Exploring a minibinder against a NadR/Ttd14 AAA domain-containing protein

The target is a NadR/Ttd14 AAA domain-containing protein, or one domain of it: MTGVRHPHPAHGSGWHVLTGGPSSGKTTTVNLLHARGYATTMEHARHYIDLQRISGRSIRQIRDRQAQFQRAVVAMQIQQERDLDPAQTVFLDRALPDSLAYYRFLGIDPDPALRDAVTQARYATVFLLDLLPLAPDYARTEDAAAQQRLHELIGQVYRELPFPVVTVPALPPDERVQFILDRTR

The starting binder is: MTPLERELEEFEAGHRDFIAAGERVFGNTGSPGYKEFRRLLDEFYDDYMRDYRERKAAEEAAQ

Predicted starting complex, target first:
């Protein structure tokens, strides 16, 4: 009797994560990859997070509501990554470890489902897109500082995992795409 | 439209988009995964709306 285990290609041997803080230009880069015919995933959940940082509410109230939202994001992301074709090269618009960074930003401990899913996830390359320059008036705001902190937490989370992390400099969009493609061959 | 009312409009649009994304990802709305996703999202929506109504009432009382 031989216990033959199938490899786990669902762990994404050709899965490349694009990540970074909210002002990194990630969506533009993912859209350009998609337009060139590459398989990509899609991120819609980030708009909720941006809308929920409106000032004038208690810290506890904001934190609890964001935690509910992040659990819904995690549920969807787990299913999305589970359903990806393990043999296909795919560029992911964020991935499960991004949720760990959002949890750290909010001061929330990850639930067991998230921890387990991240432990099982396998990515070929993580592309951490540098934040793009912000308008001077906005750059001095608390929102801009929060984006920088989230960006730093995202980098921290991914560097704690056993996947290569490649920083993508702030380049014109087509040059960013080429930079990434040159490093996924 | 007031800033608070604009916030609600943007929230509702994002909420619709998030539901649509979940329907695409899960495919089967009868699945346990989809049901848990919707339960969490419904709790989030209800909590936002309670907060919004309190803030709207306070805004109107201050007029």
């Amino acid at each position: 009797m031989t216990g033959v285990r199938h490899p786990h290609p669902a762990h994404g041997s050709g899965w490349h994560v694009l990540t970074g803080g909210p002002s990194s230009g990630k969506t533009t880069t993912v859209n350009l990859l998609h337009a060139r015919g590459y398989a990509t995933t899609m991120e819609h959940a980030r708009h909720y997070i941006d809308l929920q940082r409106i000032s004038g509410r208690s810290i506890r109230q904001i934190r609890d509501r964001q935690a509910q939202f992040q659990r819904a994001v995690v549920a969807m992301q787990i299913q999305q990554e589970r359903d990806l074709d393990p043999a296909q090269t795919v560029f992911l618009d964020r991935a499960l470890p991004d949720s760990l960074a959002y949890y750290r930003f909010l001061g929330i401990d990850p639930d067991p489902a998230l921890r387990d899913a991240v432990t099982q996830a396998r990515y070929a390359t993580v592309f951490l897109l540098d934040l793009l320059p912000l308008a001077p008036d906005y750059a001095r705001t608390e929102d801009a500082a929060a984006q920088q902190r989230l960006h730093e937490l995202i980098g921290q989370v991914y560097r704690e995992l056993p996947f290569p992390v490649v920083t993508v400099p702030a380049l014109p969009p087509d040059e960013r795409v080429q930079f990434i493609l040159d490093r996924t061959r | 439209m007031t800033p608070l009312e604009r916030e609600l409009e943007e929230f509702e649009a994002g909420h619709r988009d998030f539901i649509a994304a979940g329907e695409r990802v899960f495919g089967n709305t009868g699945s346990p995964g989809y049901k848990e996703f919707r339960r969490l999202l419904d709790e989030f929506y209800d909590d936002y709306m309670r907060d919004y109504r309190e803030r709207k009432a306070a805004e109107e009382a201050a007029q």

All structures and binding outcomes here are computed rather than measured, with designs compared by a model's score for the interface.

What does E43A/D47S do to the starting design? In the binder's second helix, Glu43 grazes target Gln68 and Asp47 forms a salt bridge with target Arg65. The variant is superior by the score and becomes the running best. Ala43 stays marginal and Ser47 still rests against target Arg65, so that salt bridge appears dispensable.

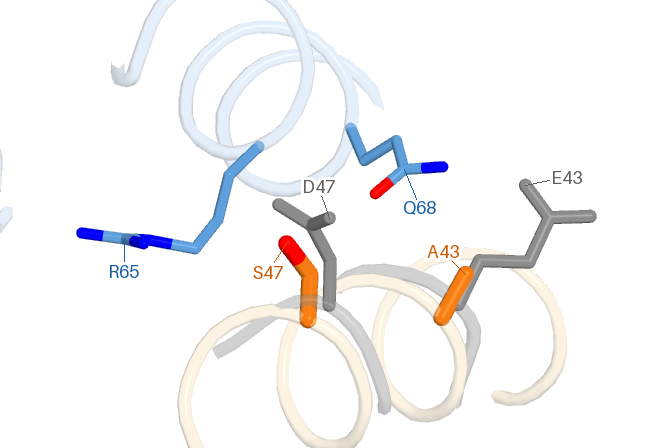
E43A/D47S near target Arg65 and Gln68, with old side chains gray, new ones orange and target residues blue. Dashes in these pictures mark polar contacts in a single prediction; the text follows the consensus of the predictions, so the two can differ.

How does E7W/F18M compare? In the binder's first helix, Glu7 has no steady partner, while Phe18 sits against target Ala45, Tyr48, Phe69, Val73 and Met76. The score is about level, and the running best stands. Trp7 reaches target Leu51 and Ser55, hydrogen bonding to the former's backbone, and Met18 meets target His44, Ala45, Phe69 and Met76. Methionine may be an adequate nonpolar substitute, or a gain may offset a loss.

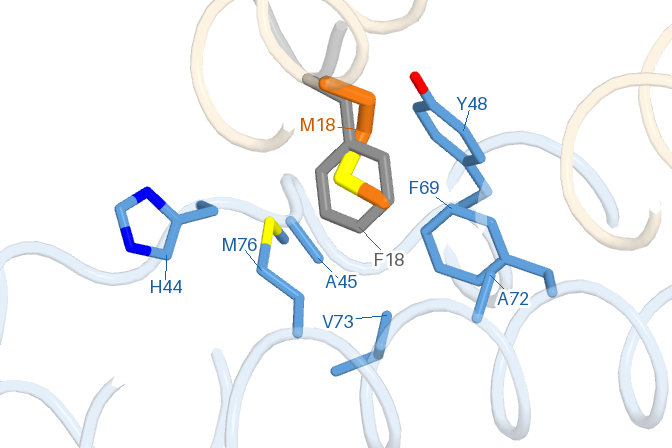
F18M among target His44, Ala45, Tyr48, Phe69, Val73 and Met76.

What happens with G22A/R55L? Binder Gly22 brushes target Met76, and binder Arg55 lies close to the likewise positive target Arg57. This pair proves superior by the score and is carried forward. Ala22 adds little contact, but Leu55 settles against target Ile54, Gly56 and Arg57, and binder Glu7 now hydrogen bonds to target Ser55. Trading charge repulsion for nonpolar packing is a plausible reason, though neither substitution is tested alone.

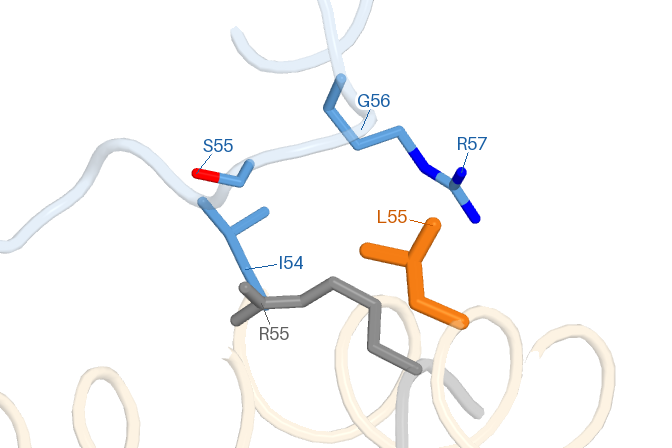
R55L beside target Ile54, Ser55, Gly56 and Arg57.

What about H15S/F26S? Binder His15 touches and hydrogen bonds to target Tyr48, and binder Phe26 lies against target Met76 and Gln79. By the score the variant is far inferior, and it is dropped. The model cannot place it reliably, leaving its contacts unknown. Two small polar side chains probably cannot cover the surface that the rings did.

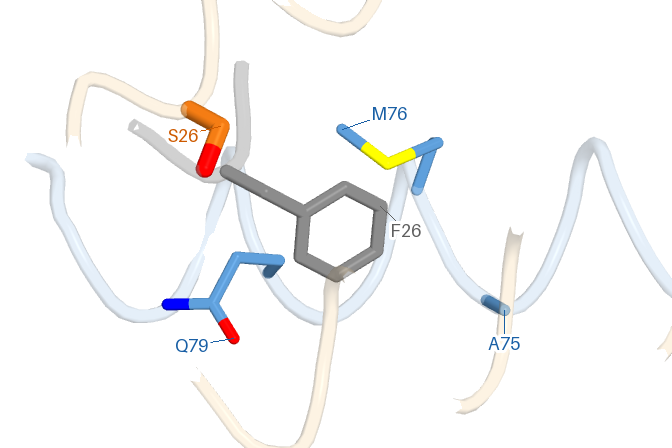
F26S near target Ala75, Met76 and Gln79.

How does F26E/Y48R fare? Binder Phe26 again starts against target Met76 and Gln79, while the binder's own Tyr48 touches target Gln52, Ile54 and Arg65. The result is far inferior by the score, so neither substitution stays. No dependable binding arrangement emerges. A carboxylate beside a methionine and an arginine beside another arginine could each be unfavorable.

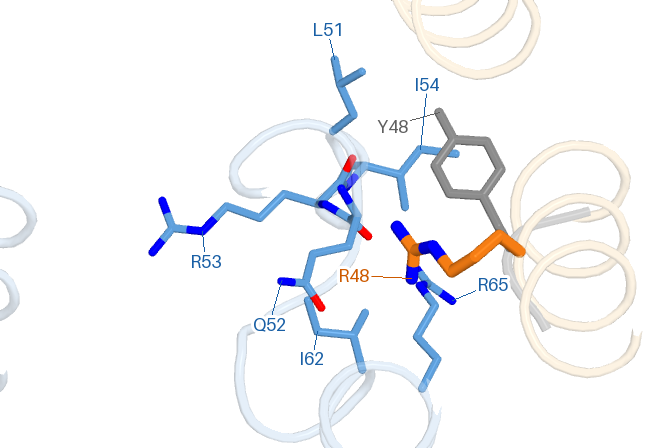
Y48R, overlaid on the earlier design's pose, with target Gln52, Ile54 and Arg65.

What follows from A21L/F26I? Binder Ala21 touches target His44, near where binder Phe26 meets target Met76 and Gln79. The variant is inferior by a wide margin and is set aside. Leu21 adds target Met42 and Met76, and Ile26 keeps the ring's partners, but binder Leu4 leaves target Ile54 and binder Glu7 loses its hydrogen bonds to target Ser55. The altered shapes may shift the first helix enough to loosen its other end.

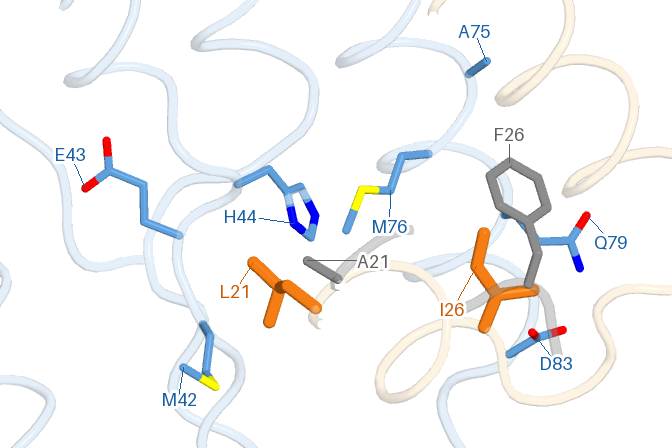
A21L/F26I with target Met42, His44, Met76 and Gln79.

Where does A43N/F44Y land? Binder Ala43 skims target Gln68. Binder Phe44 contacts target Tyr48, Gln52, Arg65 and Phe69, with a backbone hydrogen bond to target Gln68. The score is essentially unchanged, and the pair is not kept. Asn43 makes fuller contact with target Gln68, while Tyr44 retains only target Arg65 and Phe69, so gains and losses may cancel.

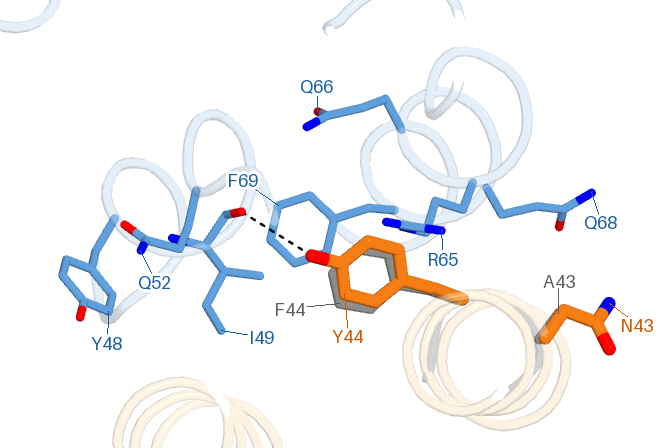
A43N/F44Y with target Tyr48, Gln52, Arg65, Gln68 and Phe69.

What is the effect of G14A/L40H? Binder Gly14 makes glancing contact with target His47, Tyr48 and Leu51, and binder Leu40 rests on target Arg71 and Ala72. Superior by the score, this variant becomes the running best. Ala14 fits against target Tyr48, while His40 keeps leucine's partners and hydrogen bonds to target Gln68, which loses its bond to the backbone of binder Phe44. The helix-favoring alanine, the new polar contact or both could be responsible.

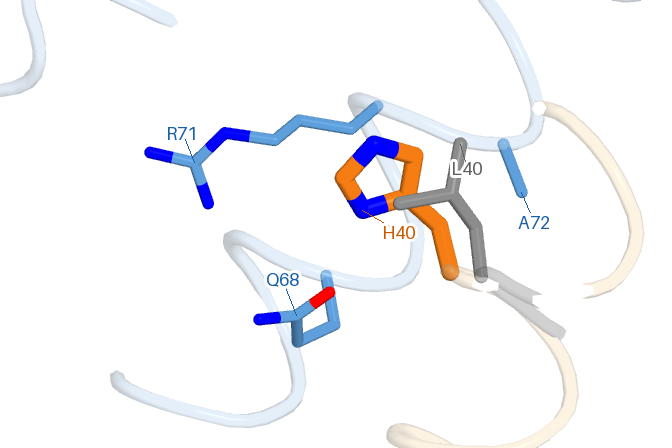
L40H beside target Gln68, Arg71 and Ala72.

What does H15L/E23K bring? Binder His15 is hydrogen bonded to target Tyr48, whereas binder Glu23 has no lasting target contact. The variant roughly ties with the running best, which stays. Leu15 only grazes target Ile49, and Lys23 finds no partner. The histidine's hydrogen bond therefore seems to be optional.

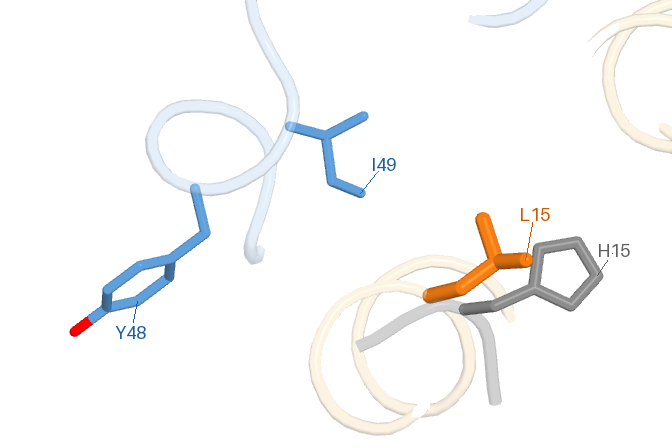
H15L near target Tyr48 and Ile49.

How does the design respond to F44L/D51E? Binder Phe44 sits among target Tyr48, Gln52, Arg65 and Phe69, and binder Asp51 forms salt bridges with target Arg57 and Arg65. The score hardly moves, and the pair is left behind. Leu44 exchanges target Gln52 for Gln68, while Glu51 keeps both bridges and reaches target Ile54. Each substitution preserves its position's chemical character, which likely explains the tolerance.

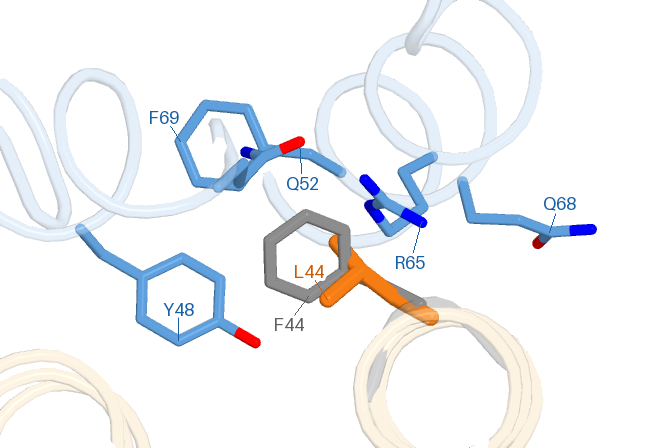
F44L among target Tyr48, Gln52, Arg65, Gln68 and Phe69.

What comes of A22L/F26L? Binder Ala22 and Phe26 now both rest on target Met76, with Phe26 also touching target Gln79. The variant is far inferior by the score and is discarded. Its position on the target is too uncertain to read contacts from. Leucine may crowd position 22 or fail to replace the flat ring at 26, despite being nonpolar.

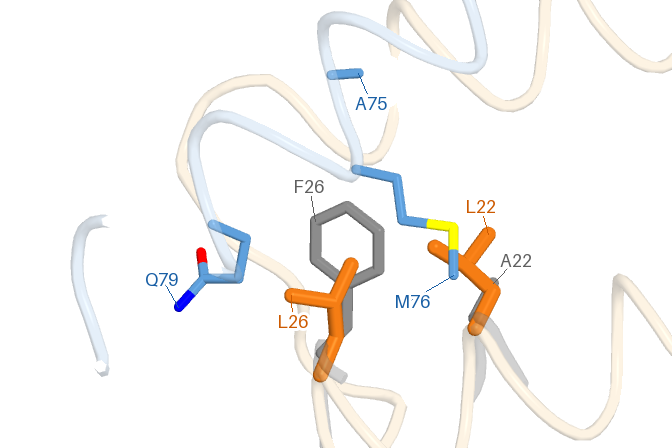
A22L/F26L, overlaid on the earlier design's pose, with target Ala75, Met76 and Gln79.

And E23K/H40I? Binder Glu23 lacks a steady partner, while binder His40 touches target Arg71 and Ala72 and hydrogen bonds to target Gln68. This one is inferior by the score and is not adopted. Ile40 touches the same residues but cannot make that bond, and binder Ala43 loses contact with target Gln68. Since Lys23 contacts nothing and also appears in an earlier level variant, the missing hydrogen bond is the likelier cause.

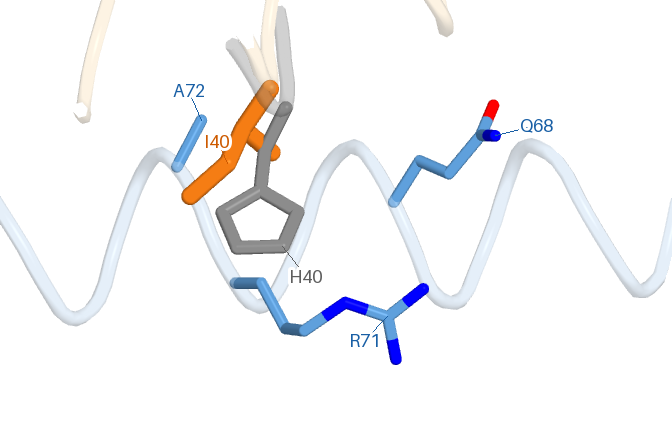
H40I beside target Gln68, Arg71 and Ala72.

How does H15I/G33Y turn out? Binder His15 bonds to target Tyr48, and Gly33, in the binder's second helix, just reaches target Ala75. The two designs are comparable by the score, so the running best holds. Tyr33 spreads over target Ala75, Ile78 and Gln79, but Ile15 merely brushes target Ile49, and binder Glu10 and Phe11 lose their hold on target Leu51. New packing at one end may balance losses at the other.

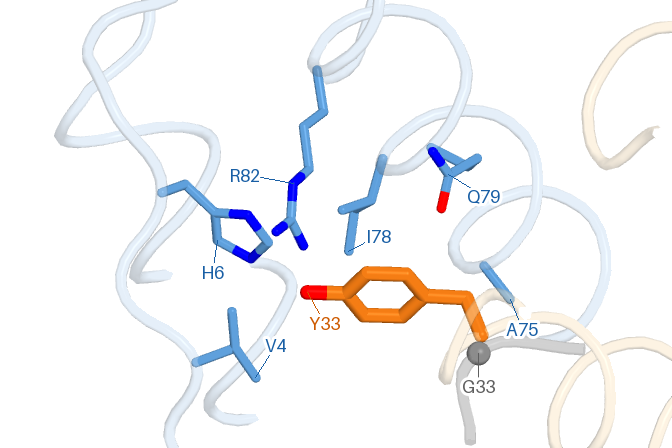
G33Y with target Ala75, Ile78 and Gln79.

What does E10G/H15R yield? Binder Glu10 leans on target Leu51, and binder His15 on target Tyr48. The score is about the same, and neither substitution is retained. Gly10 has no steady contact and Arg15 only skims target Ile49, while binder Phe11 moves from target Tyr48 and Leu51 to Gln52. This stretch of the interface seems able to rearrange at little cost.

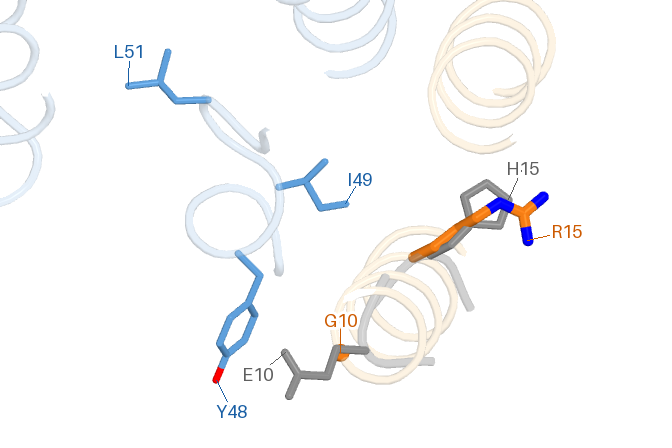
E10G/H15R near target Tyr48, Ile49 and Leu51.

What results from E7V/F18Q? Binder Glu7 hydrogen bonds to the side chain and backbone of target Ser55, and binder Phe18 nestles among target His44, Ala45, Tyr48, Phe69 and Met76. The score marks this variant as far inferior, and it is dropped. Val7 touches target Ile54 without those bonds, and Gln18 scarcely reaches target His44, Ala45 and Met76. A polar amide probably suits this largely nonpolar pocket poorly, though the lost bonds may also matter.

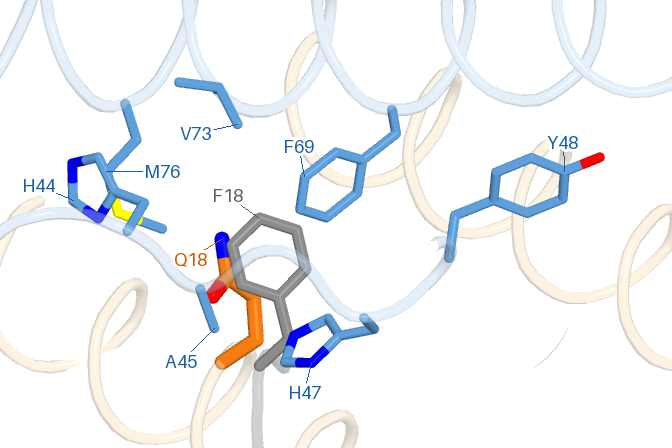
F18Q among target His44, Ala45, Tyr48, Phe69 and Met76.

The overall best design carries G14A/G22A/L40H/E43A/D47S/R55L, is far superior to the start by the score, and has a confidently predicted interface: MTPLERELEEFEAAHRDFIAAAERVFGNTGSPGYKEFRRHLDAFYDSYMRDYRELKAAEEAAQ

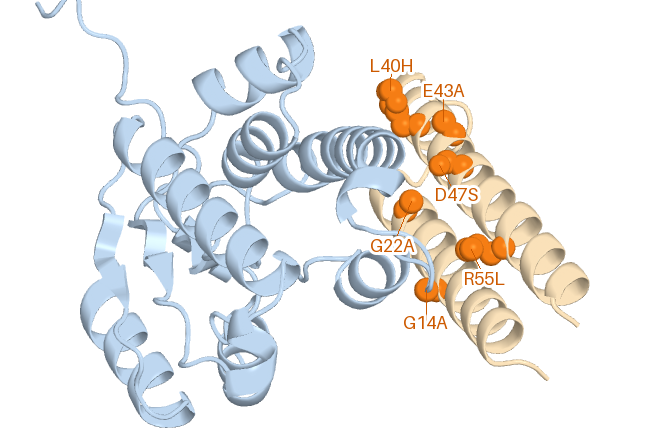
The whole final complex, with the target pale blue, the binder pale orange and the substituted side chains as orange spheres.

The predictions favor a binder that covers target Phe69, Ala72 and Met76 with nonpolar side chains, here Phe18, Val25, Phe26, Phe37 and Phe44. Variants with methionine at binder position 18 or leucine at 44 hold level, whereas the one with glutamine at 18 falls sharply. Phe26 is best retained, with small residues at nearby 21 and 22: every variant replacing it is far inferior, although each includes a second substitution.

Around that core, the predictions favor alanine at binder position 14 against target Tyr48, a hydrogen bonding histidine at 40 for target Gln68, and leucine at 55 by target Ile54. Small side chains suit binder positions 43 and 47, and either acidic residue at 51 pairs with target Arg57 and Arg65. These preferences are inferred from paired substitutions, as is the apparent tolerance at binder positions 10, 15 and 23. The predictions argue against placing positive charge beside those target arginines, putting polar groups into the nonpolar patch, or assuming that a bulkier side chain with more contacts makes a superior design.